Nanobody mutations against an archaeal YbjN domain-containing protein

The target was a YbjN domain-containing protein from Archaea, with this sequence: MIEMFGRKKTVGRSSESVYSDVTKALTSKGIKFNESDAEKNTVYTTFEGDDFPVKLAITVDDELPVLCFNSLLDFQAPPNSYKEILDGLNLINSNLHFGAFILDPENGRVVFRYHFLFAEYVPSKDMILALTKMVVDIVGENDGDIKKLIPEHRFNDPMFG

The starting binder was this nanobody (both chains are numbered sequentially, without an antibody numbering scheme): QVQLVESGGALVQPGGSLRLSCAASGFSGNPLEYRWYRQAPGKEREWVAGMDVLGLSTSYEDSVKGRFTISRDDARNTVYLQMNSLKPEDTAVYYCNVKARRDYWGQGTQVTVSS

Co-folded model of the target and the binder:
């Protein structure tokens, strides 16, 4: 009988409503952000880090009740340094409480990724801010050390020059 | 161009109150932390209070705990230091500091606590 009416129970709030809560949370603290991809429920924001700018994308998934945090580190590893990066990232990640730094082997970029499952209870604005702070802190505390995993000579190999 | 402008420094009597302001502008990315420092005559500059950019934590030097409060007004992009129960030893030039890739400083505002 219930299936015959073609109605599905909605668990939680719509992704657009959660996206609005993200923008309101950031606005409430005077954080500058960019909505160029608002149609994908994505906010871009940049924080001044100790070593590099911390570039952050916050996305509300269209289908899953997930708040996605992605931060692309502001450097690119040469392919001959991937072993050093991967070994170092494994050690750094093993000490993290949340998220992980992931090397993309196609472009040598490292991304920090953390997805927060909120299920039927939409995170409060304060929770969104706390998650944002956590991500910014983790990235800012580690991005310089990750860059240092690459031997300096790999950027300027004299054997080819 | 980054600018920090402090204001509100004055001469006050012991036990009095004063509210300092710091207008911050010109940052391309969001700052990490807002801080207040002070420098008394003949002494090194010392940290007084700090707050993270998201306002989730604040911290204070022990001698000012319970008397000083750091706060922020996002609508004005202004950071405040509310100073209560002022003592002569609080006499100093107070500096606003913003933590970013490097430290940015204002020019300072004079606070004098004297009878």
């Amino acid at each position: 009988m219930i299936e015959m009416f073609g109605r599905k129970k909605t668990v939680g709030r719509s992704s657009e409503s959660v996206y609005s809560d993200v923008t309101k949370a950031l606005t409430s603290k005077g954080i500058k952000f960019n909505e160029s991809d608002a149609e994908k429920n994505t906010v871009y924001t940049t924080f001044e880090g100790d070593d590099f700018p911390v570039k952050l994308a916050i996305t509300v998934d269209d289908e899953l009740p997930v708040l996605c945090f992605n931060s692309l580190l502001d450097f690119q590893a040469p392919p001959n340094s991937y072993k050093e990066i991967l070994d170092g990232l494994n050690l750094i990640n093993s000490n993290l409480h949340f998220g992980a730094f992931i090397l993309d082997p196609e472009n040598g970029r490292v991304v920090f990724r953390y997805h927060f499952l909120f299920a039927e209870y939409v995170p409060s604005k304060d929770m969104i801010l706390a998650l944002t702070k956590m991500v910014v802190d983790i990235v800012g505390e580690n991005d310089g050390d990750i860059k240092k995993l690459i031997p300096e000579h790999r950027f300027n190999d004299p054997m080819f020059g | 161009q980054v600018q920090l402008v402090e204001s509100g420094g004055a001469l006050v009597q012991p036990g009095g109150s004063l509210r300092l302001s710091c207008a911050a502008s010109g940052f391309s990315g969001n700052p990490l932390e807002y801080r207040w420092y002070r420098q008394a005559p003949g002494k090194e500059r010392e940290w007084v209070a700090g707050m993270d950019v998201l306002g989730l934590s604040t911290s204070y030097e022990d001698s000012v705990k319970g008397r000083f409060t750091i706060s922020r007004d996002d609508a004005r992009n202004t950071v405040y230091l509310q100073m209560n129960s002022l003592k002569p030893e609080d006499t100093a030039v107070y500096y606003c500091n913003v933590k970013a890739r490097r430290d940015y400083w204002g020019q300072g505002t004079q606070v004098t606590v004297s009878s």

All structures here were modeled, and the effects on binding are computed estimates that no experiment has tested.

1. The first mutant carried N30→Y in the binder's CDR1 and was inferior by the score to the starting design, which served as the initial reference. N30 had packed against target I31, K32 and F47. It had also hydrogen-bonded to target T45 and the backbone of K32 and T46, while its own backbone paired with that of T46 and E48. Asparagine suits such a site because its short amide can both donate and accept hydrogen bonds close to the main chain. A much larger tyrosine probably could not keep that arrangement, although the mutant could not be placed reliably on the target, so its contacts were unknown. N30 was retained.

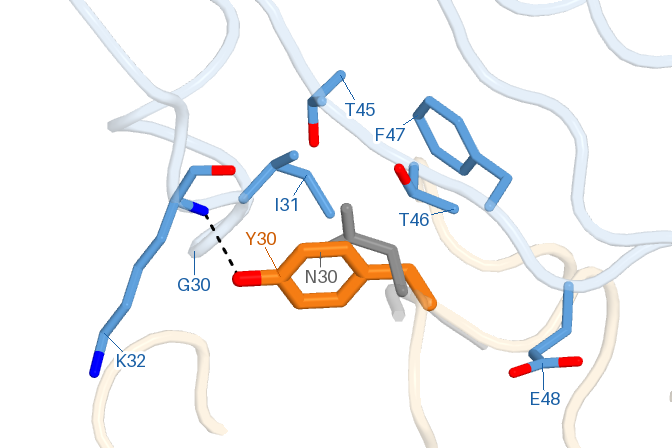
Binder mutation N30→Y near target I31, K32 and T45 to E48, with the old side chain in gray, the new one in orange and target residues in blue. In every panel, a dashed line is a polar contact in that particular model; the text goes by what most predictions agree on, which may be fewer bonds.

2. G29→R, one position earlier in CDR1, was predicted to bind more tightly than the reference. Glycine has no side chain and had offered only a backbone hydrogen bond to target E48. Arginine instead lay against target T46, E48 and P53 and formed a salt bridge with E48. Elsewhere, binder L32 gained contact with target V136, while binder V53 lost contact with target F47. The benefit plausibly came from putting a side chain against surface that glycine had left uncovered, and perhaps from making the loop less flexible. This mutant became the reference.

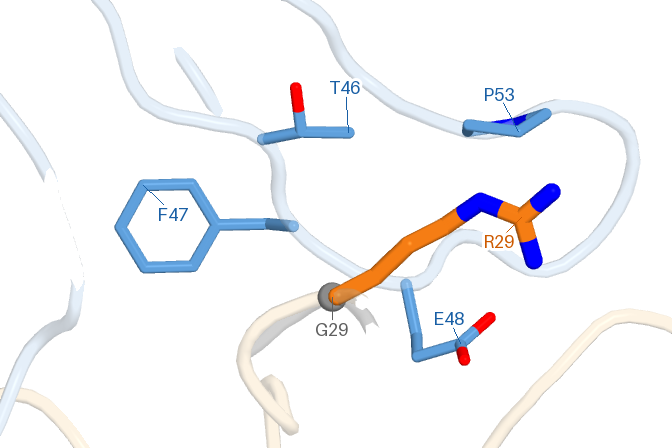
Binder mutation G29→R with target T46, F47, E48 and P53.

3. In CDR2, L54→F was expected to enhance affinity. Leucine had sat against target I31, F47, T132 and K133, where a loop, a strand and a helix come together, and phenylalanine touched the same residues. Nearby, binder L56 picked up a contact with target L129. This patch is largely nonpolar, since even threonine and lysine contribute hydrocarbon surface. With the partners unchanged, the likely explanation was that the broader aromatic ring filled the space more completely. F54 joined R29 in the reference.

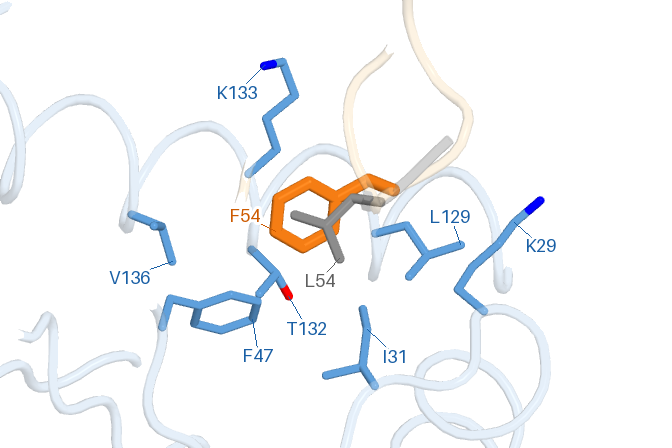
Binder mutation L54→F among target I31, F47, L129, T132, K133 and V136.

4. The CDR3 mutation A100→L was expected to reduce affinity. Alanine had rested against target E48, and leucine did the same without finding another partner. Its neighbor in the binder, R101, lost a contact with target D51. A larger hydrophobic side chain usually helps only when there is nonpolar surface for it to cover. Here it faced an acidic loop, and its bulk may have nudged CDR3 out of position. The reference kept A100.

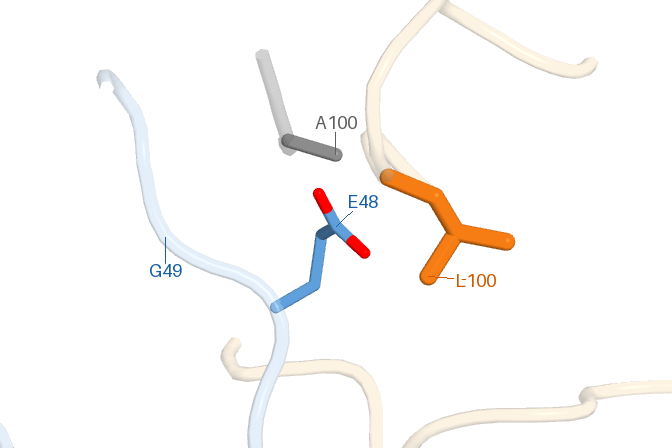
Binder mutation A100→L beside target E48 and G49.

5. With F54→E in CDR2, the nanobody was predicted to bind far more weakly. Of the target residues that phenylalanine had touched, glutamate kept K133 and gave up I31, F47 and T132. The contacts of binder L32 with target V136 and binder L56 with target L129 disappeared too. A nearby lysine might seem to invite an acidic residue, but no salt bridge formed, and a carboxylate is costly to remove from water. Leucine, phenylalanine and glutamate together suggested that this position depended on hydrophobic packing. F54 stayed.

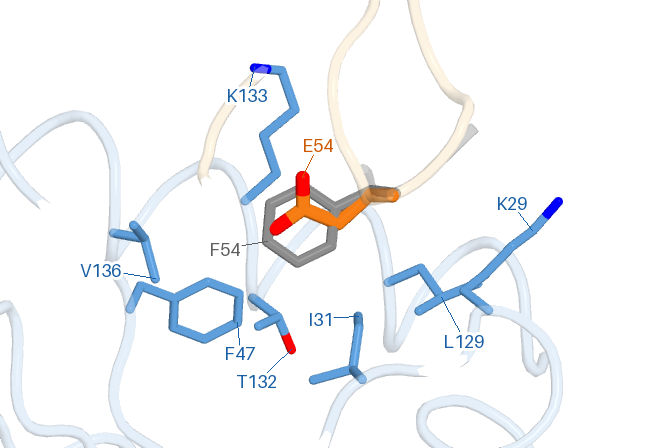
Binder mutation F54→E with target I31, F47, L129, T132, K133 and V136.

6. R29→S in CDR1 was about level with the reference by the score. Serine lost the salt bridge to target E48 and the contact with target P53, but it packed against target T46, F47 and E48. The backbone hydrogen bond from binder F27 to target K32 was also lost. This result helped to interpret the earlier gain over glycine: if a small, neutral residue did about as well as arginine, the salt bridge was unlikely to be essential. What the two shared was a side chain lying against target T46 and E48. With no advantage to serine, R29 was carried forward.

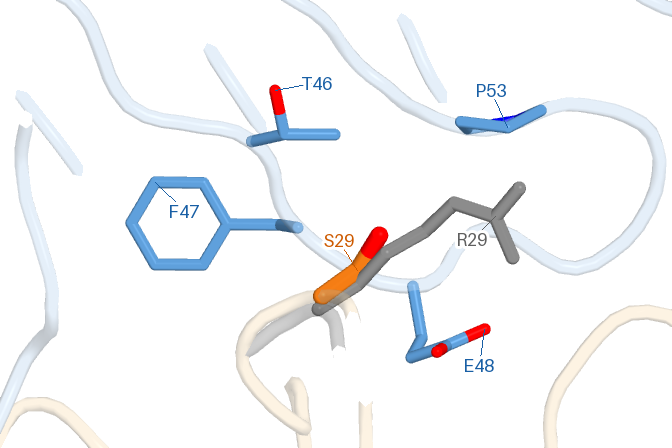
Binder mutation R29→S with target T46, F47, E48 and P53.

7. S57→Q, in CDR2, left the predicted affinity essentially unchanged. Serine had only grazed target K133, and the longer glutamine came no closer to a substantial contact. Binder L56 lost its contact with target L129 at no evident cost. Position 57 appeared to lie at the rim of the interface, where one polar side chain can replace another and remain mostly in water. The reference retained S57.

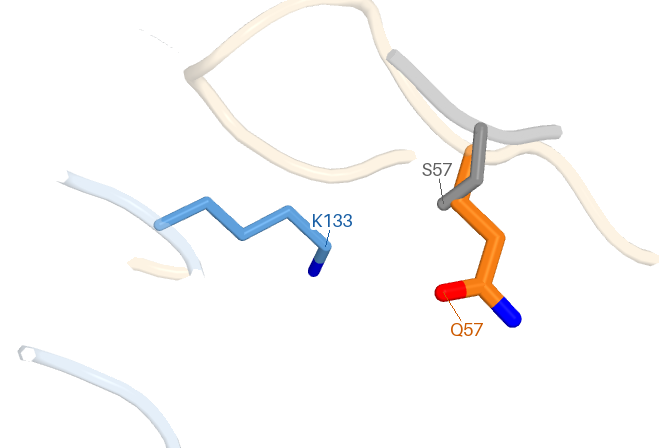
Binder mutation S57→Q near target K133.

8. The mutant with F27→D in CDR1 was greatly inferior by the score. Phenylalanine had engaged the target through a backbone hydrogen bond to K32, which aspartate preserved. However, the new carboxylate lay close to the like charge of target E48. Binder R29 lost its salt bridge to E48 and binder L32 lost contact with target V136, while D74 in the binder framework gained a contact with target S28. Repulsion may have contributed, but the scattered changes also suggested that removing the ring had unsettled CDR1. F27 was kept.

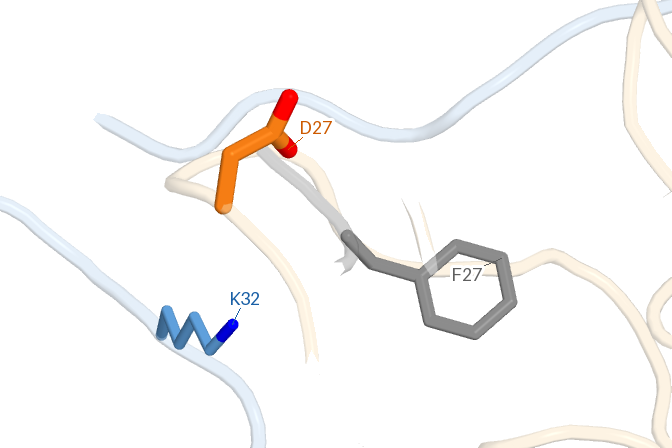
Binder mutation F27→D near target K32.

9. Weaker binding was predicted for L56→W in CDR2. Leucine had lain along the target helix, touching L129, A130 and K133. Tryptophan kept A130 and K133 but lost L129, and binder R101 again lost contact with target D51. The L129 contact alone was an unconvincing explanation, because the S57→Q mutant had shed it without harm. More likely, the large, rigid indole fitted this part of the helix less well than leucine did. L56 remained in place.

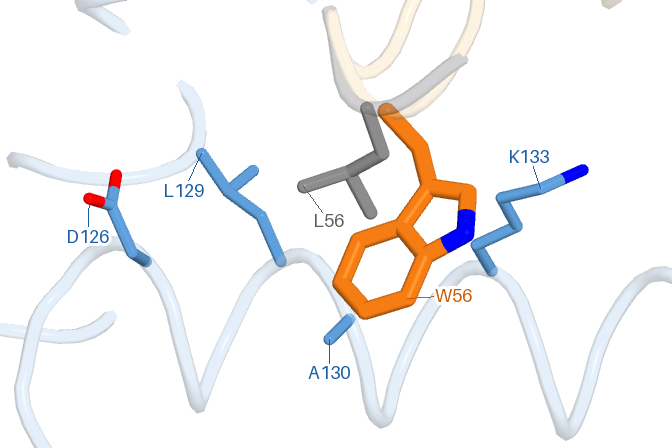
Binder mutation L56→W with target D126, L129, A130 and K133.

10. G55→Y, also in CDR2, was inferior to the reference by the score. Glycine had made only marginal contact with target K29, whereas tyrosine packed against target A130 and K133. In doing so it displaced binder L56, which left target L129, A130 and K133 and touched target K29 instead. Binder F54 gained a contact with target V136. The tyrosine's contacts thus largely replaced ones the loop already had. Glycine also allows backbone angles that other residues find strained, so it may have supported the turn that positioned L56. G55 was retained.

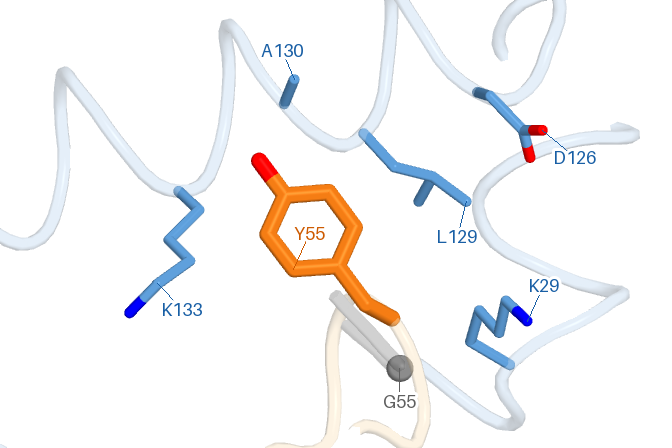
Binder mutation G55→Y with target K29, D126, L129, A130 and K133.

11. L32→F in the binder's CDR1 was superior by the score. Leucine had touched target F47, E48 and V136. Phenylalanine kept V136 but traded the other partners for target K133 and D137, shifting its packing toward the helix. Meanwhile, the contact with target L129 passed from binder L56 to binder F54. The ring probably made a better fit against V136 and the hydrocarbon portion of K133, on the same helix that F54 already engaged. The reference now carried R29, F32 and F54.

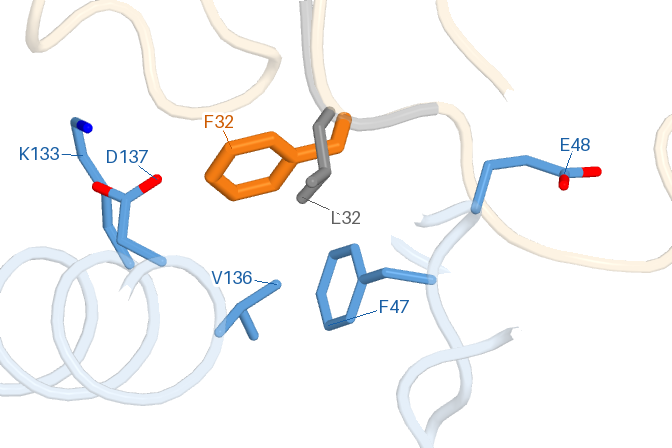
Binder mutation L32→F with target F47, E48, K133, V136 and D137.

12. A large drop in affinity was expected from F27→R in CDR1. Arginine preserved the backbone hydrogen bond to target K32 and added a salt bridge with target E48. CDR3 contacts shifted as well: binder K99 abandoned its packing and salt bridge with target D50 to pair with E48, binder R101 formed a salt bridge with target D51, and binder A100 lost contact with E48. New ion pairs therefore did not guarantee a better design, perhaps because they came at the expense of the existing arrangement. Since both charges had fared badly at position 27, the loss of phenylalanine looked more important than the sign of its replacement. F27 stayed.

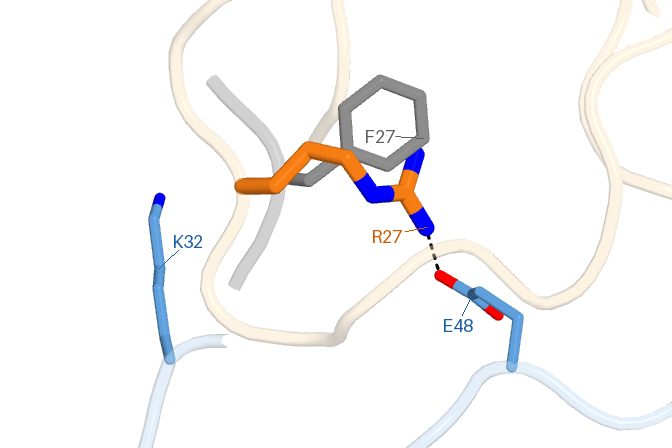
Binder mutation F27→R with target K32 and E48.

13. The CDR2 mutant D52→H was predicted to bind more weakly. In the reference, aspartate both packed against target K133 and formed a salt bridge with it. Histidine kept the packing but lost the salt bridge, with no other contacts changing. Being mostly neutral at physiological pH, histidine cannot offer lysine a complementary charge, so the missing ion pair was the simplest explanation. D52 was carried forward.

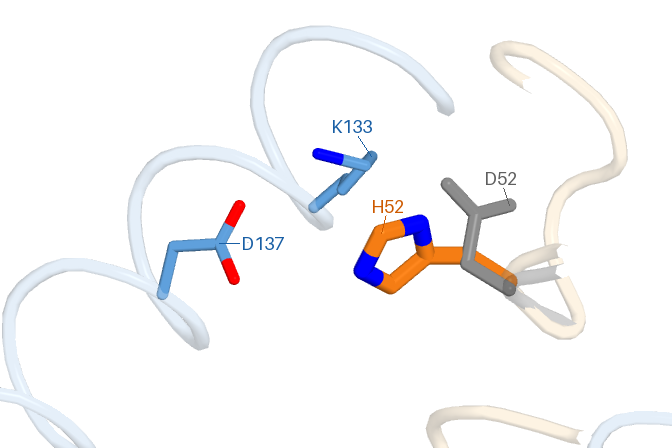
Binder mutation D52→H with target K133 and D137.

14. F27→W in CDR1 was expected to reduce affinity. Tryptophan maintained the backbone hydrogen bond to target K32 and added packing against target E48. Binder F54 also gained contact with target K29, and binder R101 gained a hydrogen bond to the backbone of target D51. These additions did not explain the decline. It was smaller than with aspartate or arginine, as might happen if the indole partly reproduced a role of phenylalanine in supporting the loop. The reference kept F27.

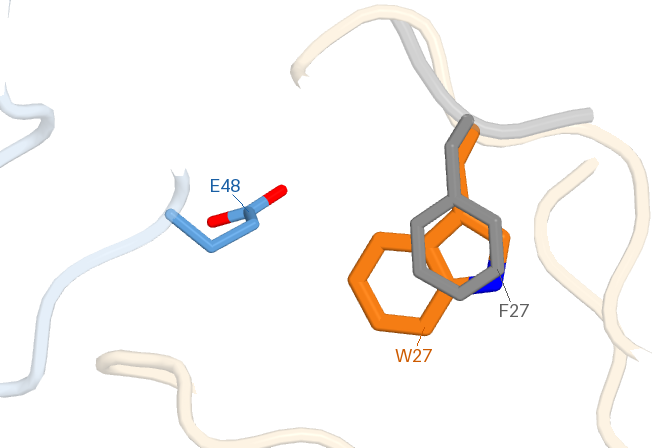
Binder mutation F27→W beside target E48.

15. Much weaker binding was predicted for P31→H in CDR1. Proline had only brushed target F47 and E48, and histidine brushed F47 alone. The larger changes occurred around it. Binder F32 lost target K133 and D137 while gaining target G49, binder V53 lost target I31, and binder R101 gained a hydrogen bond to the backbone of target D51. Proline restricts the backbone, and here it sat between binder N30 and F32. It probably mattered by holding the loop in a shape that directed F32 toward the helix. P31 was retained.

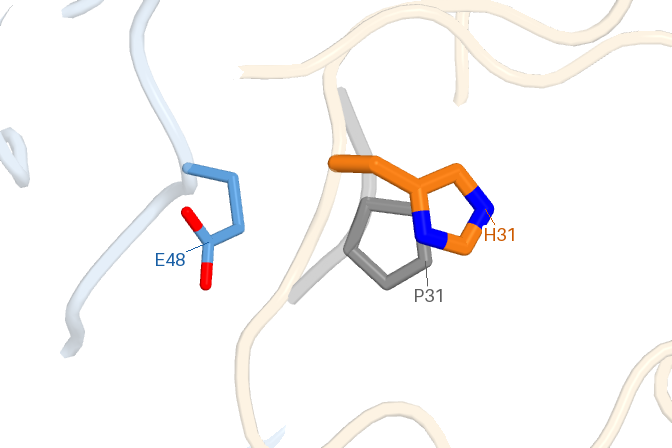
Binder mutation P31→H near target E48.

16. F27→Y in CDR1 was far inferior by the score. Although tyrosine adds only a hydroxyl group, the backbone hydrogen bond to target K32 gave way to a glancing contact. That loss could not be the general explanation at this position, because aspartate, arginine and tryptophan had all kept the bond and still fared poorly. One reading consistent with every replacement was that phenylalanine fitted a snug, nonpolar site that organized CDR1, though the contacts with the target could not establish this. F27 remained.

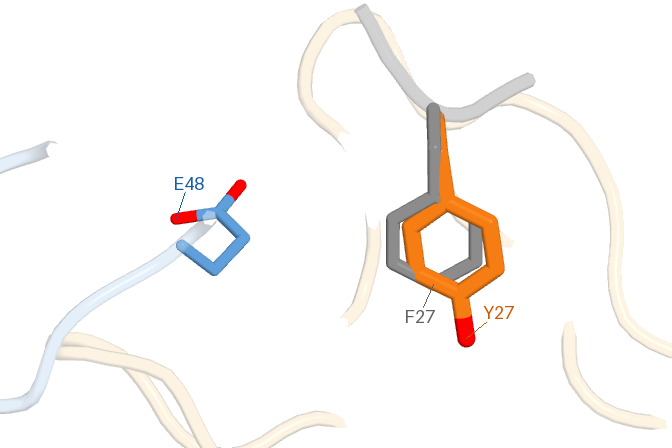
Binder mutation F27→Y near target E48.

The best design combined G29→R, L54→F and L32→F. It was far superior to the starting nanobody by the score, and its interface was modeled with confidence. Its sequence was: QVQLVESGGALVQPGGSLRLSCAASGFSRNPFEYRWYRQAPGKEREWVAGMDVFGLSTSYEDSVKGRFTISRDDARNTVYLQMNSLKPEDTAVYYCNVKARRDYWGQGTQVTVSS

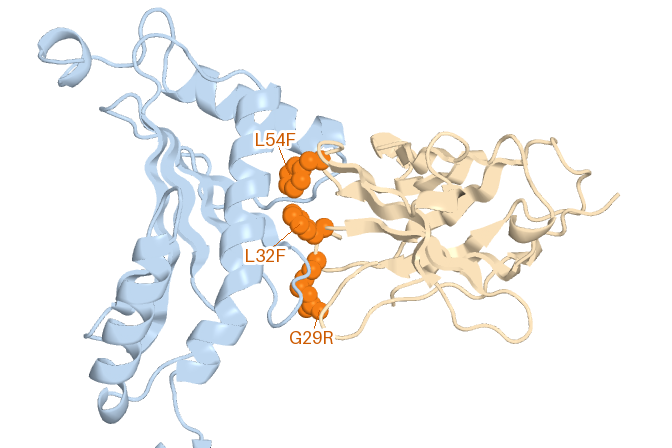
The final complex, with the target in pale blue, the binder in pale orange and the side chains that differ from the starting design as orange spheres.

Against this target, the predictions favored hydrophobic packing on the surface formed by target I31, F47 and the helix from L129 to D137. Phenylalanine was preferred to leucine at binder positions 32 and 54, while leucine was preferred to tryptophan at 56. Along target T45 to E48, they favored the compact hydrogen-bonding amide of binder N30 and a side chain at binder position 29, where arginine and serine served about equally. An acidic residue at binder position 52 suited target K133. The final model also paired binder K99 with target D50 and binder D74 with target K29, although neither binder residue was mutated.

The predictions also favored preserving binder F27, P31 and G55, which touched the target little but probably shaped the loops, whereas position 57 accepted either serine or glutamine. They disfavored a negative charge at binder position 54, extra bulk at 30, 55, 56 or 100, and new contacts gained by displacing residues that already fitted well.